# Design review: a minibinder against a bacterial tetratricopeptide repeat protein

The target was a bacterial tetratricopeptide repeat protein.

Target sequence: MYFPFVKAACLLFVLTLSHTPVLLGNGEVRRLLRAEVQLKNAKVYLRTGQPEKGLMLLNRSLAANPDSPESWYTRGLANFKLERHEEACQDWKKACQMEVNWCLGEEYSKAGKFCLSNETGSLE

Starting binder sequence: MDAYERFLKAAEDLSDEAFEDLALLYFASPDAGEELLRAAESLKSRGPHSPSERRFLRTFERLLS

All structures and binding effects described here came from computation, not from experiment.

## Helix 2 and the target's R30–V37 stretch

The first design made the edit L24→W in binder helix 2, where the leucine lay against target L33, R34 and V37. Computed binding fell sharply, and the model could no longer place the binder reliably. The bulky indole probably did not fit a space that had suited leucine.

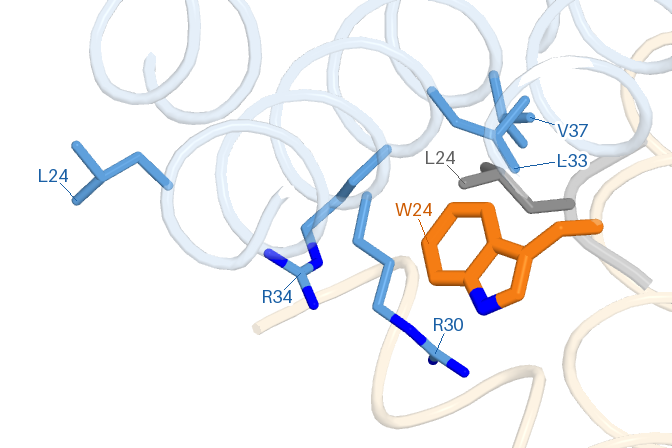
Binder edit L24→W near target L24, R30, L33, R34 and V37, with the old side chain gray, the new one orange and target residues blue. Only one of the repeated predictions is pictured each time, with dashes for its possible hydrogen bonds; the text counts only contacts that most of the models share.

The starting sequence remained the current lead, and the next design combined E20→W with P30→Y. Binder E20 had formed a salt bridge with target R34, while the loop proline grazed target K40. The calculation strongly disfavored the pair, and no dependable complex emerged. Losing a charge pair or loosening the loop could each have been responsible.

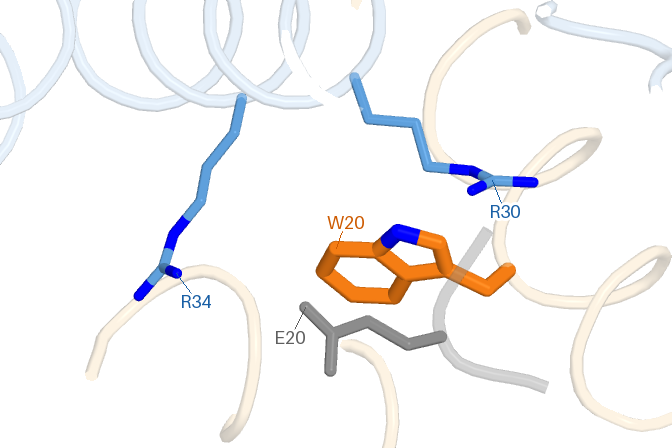
Binder edit E20→W beside target R30 and R34.

## Helices 2 to 4 and the surface around target N41

E17→D came together with L64→K. Binder E17 had only brushed target R30, whereas L64, in helix 4, nestled among target V37, Q38, N41 and L57. By the model, this design was less likely to bind. Its placement was uncertain. A lysine may have been unwelcome in a partly nonpolar site near target R60, though its effect was not isolated.

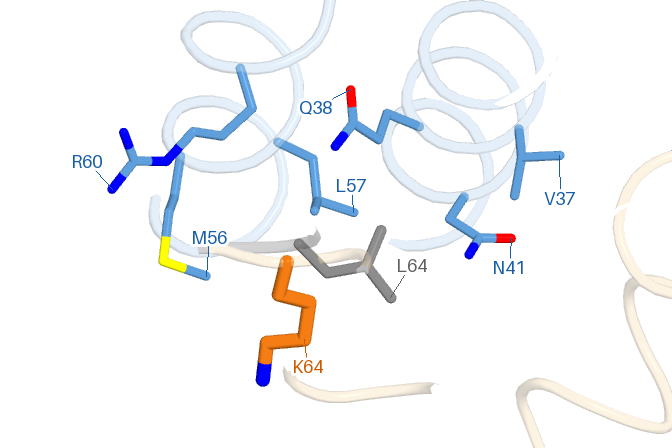
Binder edit L64→K among target V37, Q38, N41, L57 and R60.

L37→A shortened a helix 3 side chain that had rested on target N41, V44 and Y45. Computed binding went down. The alanine held no lasting contact, and the binder also lost F27's contact with target V37, E34's salt bridge to target R47 and E41's hydrogen bond to target Y45. In this setting, the leucine seemed to help seat both helices.

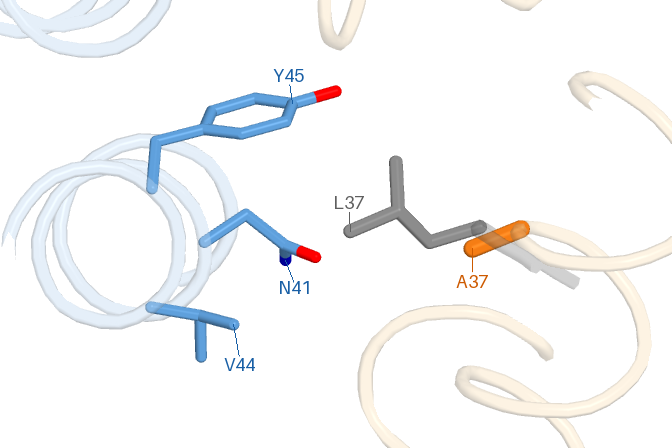
Binder edit L37→A opposite target N41, V44 and Y45.

E17→S and E61→P changed two binder glutamates that had been in marginal contact with target R30 and R60, respectively. The design was much less likely to bind by the model, which found no trustworthy arrangement for it. Proline may have distorted helix 4, and removing two acids may have reduced attraction to this basic surface.

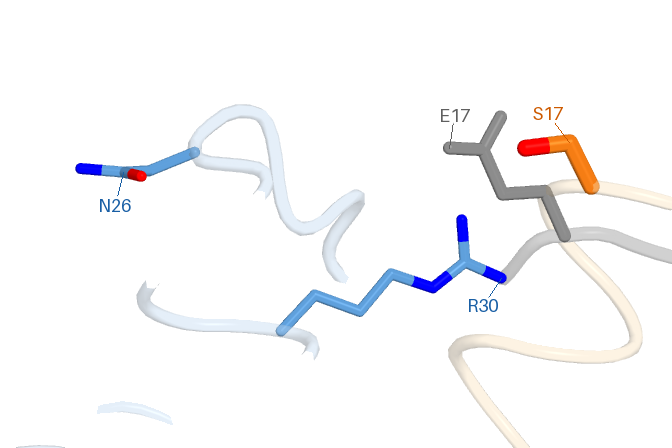
Binder edit E17→S near target N26 and R30.

The next design paired R38→E with E61→D. Binder R38 had no regular partner on the target, and E61 just reached target R60. The calculation favored the pair, and it became the current lead. Neither new residue added a contact, but binder D21 met target V22, and binder K44 no longer sat near the like charge of target K53. A more negative binder plausibly suited a site rich in arginine and lysine, although neither edit was tested alone.

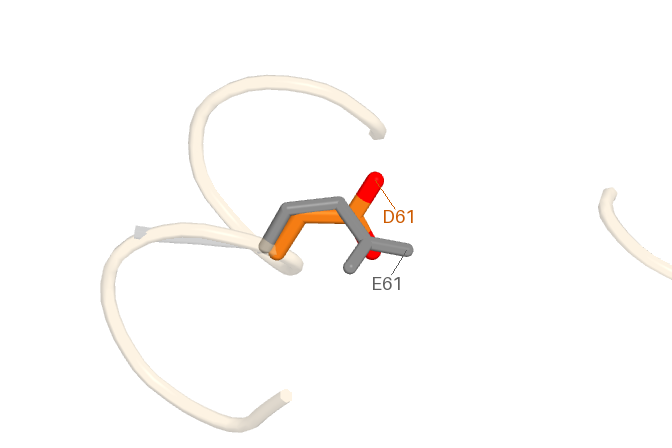
Binder edit E61→D, with no target residue near enough to be drawn.

On that lead, L22→M and A28→V altered helix 2. Binder L22 had leaned on target V22, and A28 had made a backbone hydrogen bond with target K40. Computed binding declined. The methionine only skimmed target L15, while the valine settled against target L33 and E36. Binder E20 gained a salt bridge to target R34, but those from binder E34 and E41 to target R47 and K53 disappeared, as did binder R62's backbone bond with target R60. New packing on helix 2 may have come at the expense of the other helices.

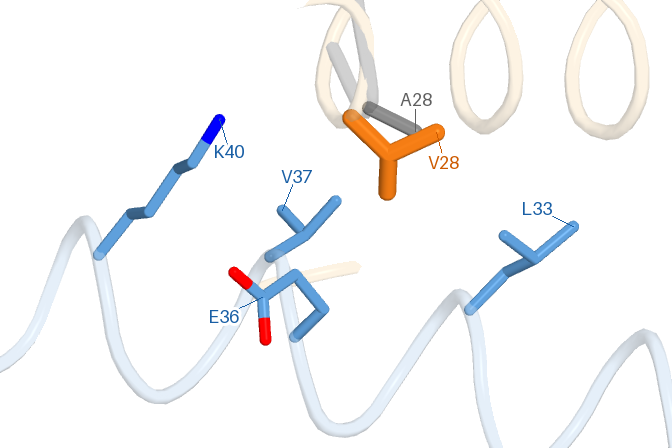
Binder edit A28→V near target L33, E36, V37 and K40, with the old binder laid onto the new pose.

## The end of helix 4 and target L57

L64→F put an aromatic ring where the binder's leucine had touched target V37, Q38, N41 and L57. It was heavily disfavored by the calculation. Phenylalanine kept the same neighbors, and only binder D21's contact with target V22 was lost, so the contacts did not explain the size of the drop.

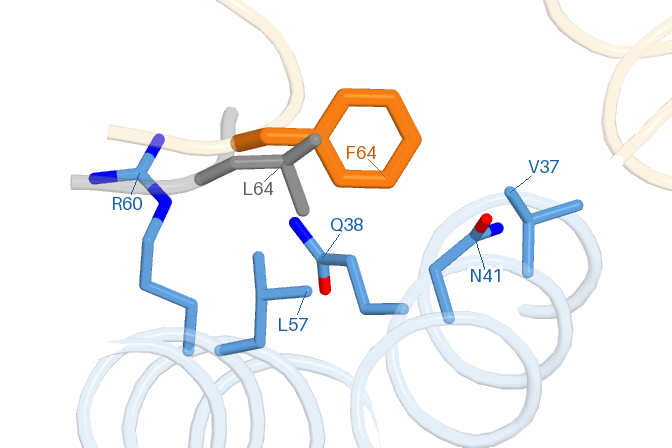
Binder edit L64→F among target V37, Q38, N41, L57 and R60.

L64→N replaced the same leucine, among the same target residues, with a polar amide. Computed binding went up, and this became the current lead. The asparagine hydrogen-bonded to target N41 and still touched target L57, while binder L63 took up contact with target V37. Binder D21 and R62 lost their links to target V22 and R60. The site seemed to reward a compact side chain able to pair with target N41 more than it rewarded nonpolar bulk.

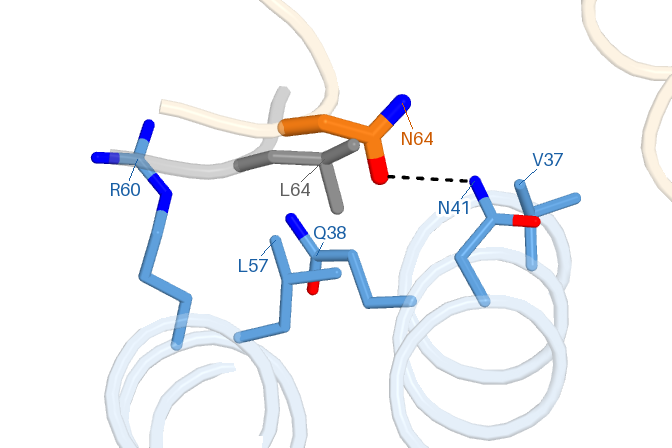
Binder edit L64→N among target V37, Q38, N41, L57 and R60.

## The rim of the interface

L25→E introduced a charge where the binder's leucine had lain against target L24. The model rated binding much less likely. The glutamate found no stable partner, and binder L63 lost target V37. In this pose, the leucine probably supplied a useful nonpolar contact that a carboxylate could not replace.

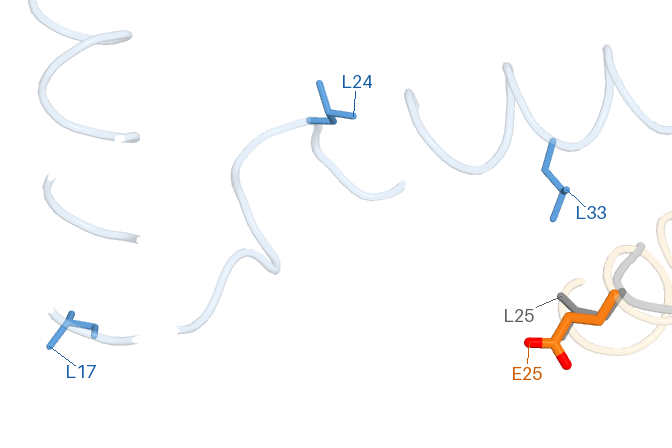
Binder edit L25→E near target L17, L24 and L33.

Y26→F and F60→I changed two binder aromatics. Y26 had made no consistent target contact, and F60 had lightly touched target Y45. Computed binding dropped steeply. Neither replacement engaged the target, and binder N64 lost its hydrogen bond to target N41, although binder E20 gained a salt bridge to target R34. Either edit might have disturbed the internal packing that positioned helix 4.

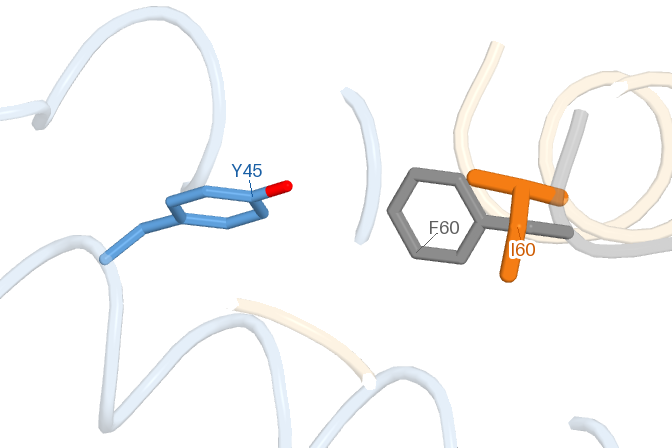
Binder edit F60→I beside target Y45.

F60→Y added only a hydroxyl to the binder ring that had grazed target Y45. The calculation disfavored it. The tyrosine made a hydrogen bond to target Y45, but binder N64's bond to target N41 was lost, along with binder L63's contact with target R34. The new bond apparently cost more in helix 4 placement than it returned.

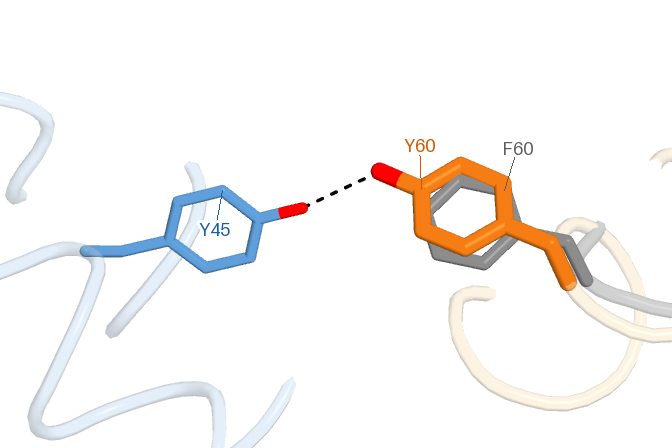
Binder edit F60→Y beside target Y45.

A11→I enlarged a helix 1 residue that had no persistent contact with the target. Computed binding went down by a wide margin. The pose shifted, with the isoleucine just reaching target A9 and binder F7 meeting target A9, C10 and F13. Meanwhile, binder F27 left target V37 and binder E41 left target Y45. Contact with the target's hydrophobic N-terminal stretch seemed a poor trade for contact at the main site.

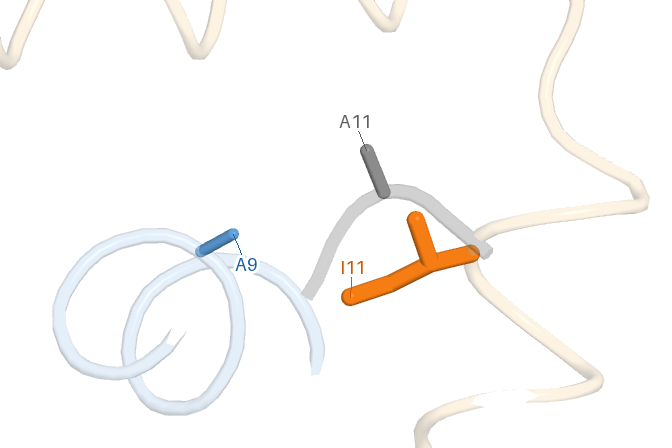
Binder edit A11→I near target A9, with the old binder laid onto the new pose.

## Helix 3, target V44 and Y45, and the flanking helices

L37→A was tried again, now on the lead carrying E38, D61 and N64, where the leucine still covered target N41, V44 and Y45. The calculation strongly disfavored it. The binder shifted, and the alanine reached target N41 and V44 but not Y45. New contacts included binder E38 with target V44 and binder E34 with target K43. However, binder E17 lost its salt bridge to target R30, S29 its backbone bond with target K40, and E34 its contact with target V44. The small side chain probably left the patch around target Y45 poorly covered.

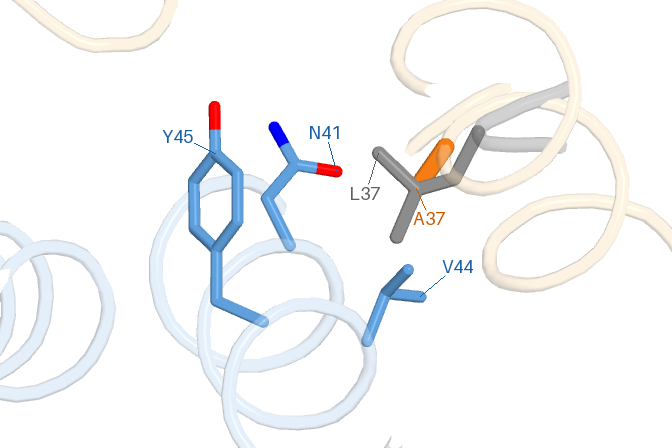
Binder edit L37→A facing target N41, V44 and Y45.

Another design combined L37→A with E41→V. Beside the leucine's patch, binder E41 had lain against target Y45, hydrogen-bonded to it and formed a salt bridge with target K53. By the model, this design was more likely to bind, and it became the current lead. The pose shifted again, with the same losses at binder E17, S29 and E34, but the valine now covered target V44 and Y45. Binder E38 engaged target V44 and R47, and binder L24 reached target R30.

Only the valine distinguished this design from the preceding one, so it accounted for the rescue, probably by restoring nonpolar contact that alanine had given up. Its effect alongside the original leucine was not tested.

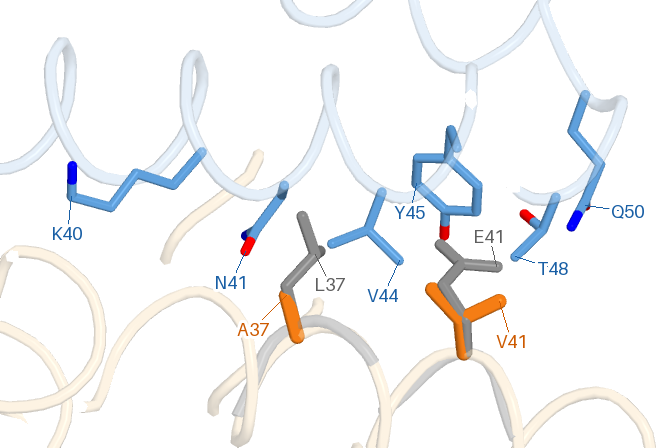
Binder edits E41→V and L37→A near target N41, V44, Y45 and T48, with the old binder laid onto the new pose.

L25→E then came with K44→E. In the current lead, binder L25 only brushed target L33, and K44 only brushed target Y45. Computed binding rose, and both edits were carried forward. Binder E44 hydrogen-bonded to target Y45, and binder A28 and S29 gained backbone bonds with target K40. Binder E25 had no steady partner, while D21 and L63 lost contact with target L24 and V37, respectively. The leucine may have become dispensable once it no longer rested on target L24, or K44→E may have outweighed its loss.

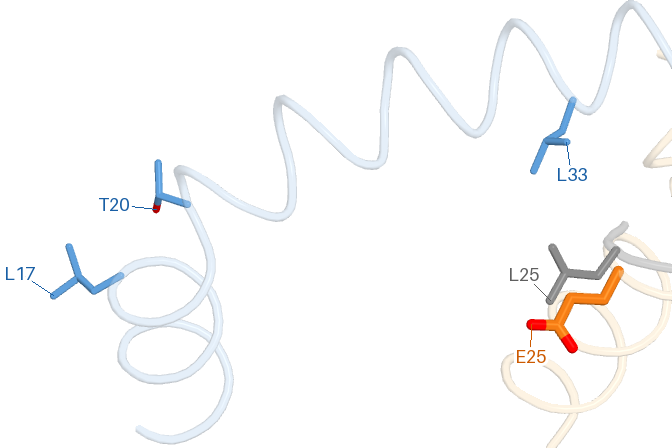
Binder edit L25→E near target L17, T20 and L33.

D21→Q and N64→T changed binder helices 2 and 4. D21 had formed a salt bridge with target R30, while N64 had hydrogen-bonded to target N41, touched L57 and made a backbone bond with R60. The model made this design far less likely to bind. The glutamine only grazed target L15 and R30. The threonine contacted target Q38, L57 and R60 but made no bond to N41, and packing by binder L24, A37 and F60 also thinned. Losing either polar anchor could have driven the decline.

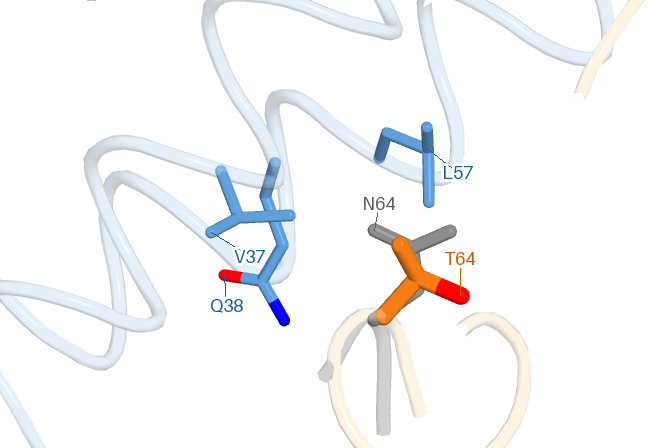
Binder edit N64→T near target V37, Q38 and L57, with the old binder laid onto the new pose.

## The whole interface

The best design overall carried L25→E, L37→A, R38→E, E41→V, K44→E, E61→D and L64→N. Its computed binding was far above that of the starting design, and its interface was predicted with confidence.

Final binder sequence: MDAYERFLKAAEDLSDEAFEDLALEYFASPDAGEELAEAAVSLESRGPHSPSERRFLRTFDRLNS

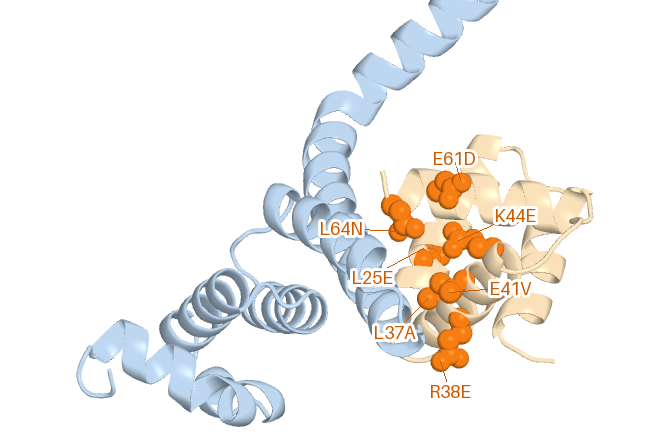
The final complex, with the target pale blue, the binder pale orange and side chains that differ from the start shown as orange spheres.

The predictions favored a binder with compact nonpolar contacts bordered by acidic side chains. On helix 2, that meant leucine at position 24 against target R30, L33 and R34, phenylalanine at 27 against target V37, and acids at 20 and 21 for target R30. Binder positions 28 and 29 held target K40 through backbone bonds.

On helix 3, they favored alanine at 37 together with valine at 41 over target N41, V44 and Y45. Glutamates at binder positions 34 and 38 paired with target R47, and another at 44 hydrogen-bonded to target Y45. On helix 4, they favored phenylalanine at 60 and an asparagine at 64 bonded to target N41, with backbone bonds tying the binder's last residues to target R34, Q38 and R60. Some of these roles, including those of binder F27 and E34, rested on modelled contacts alone.

The predictions argued against tryptophan at binder position 24, phenylalanine at 64, tyrosine at 60, isoleucine at 11, and alanine at 37 without the accompanying valine. Designs that removed the acid at 20 or 21, or put proline in helix 4, also fared badly, though each carried a second edit. Glutamate at 25 was disfavored where it replaced a real nonpolar contact, yet it appeared in the best design, so a rejected edit could merit another look once its neighbors or the pose had changed.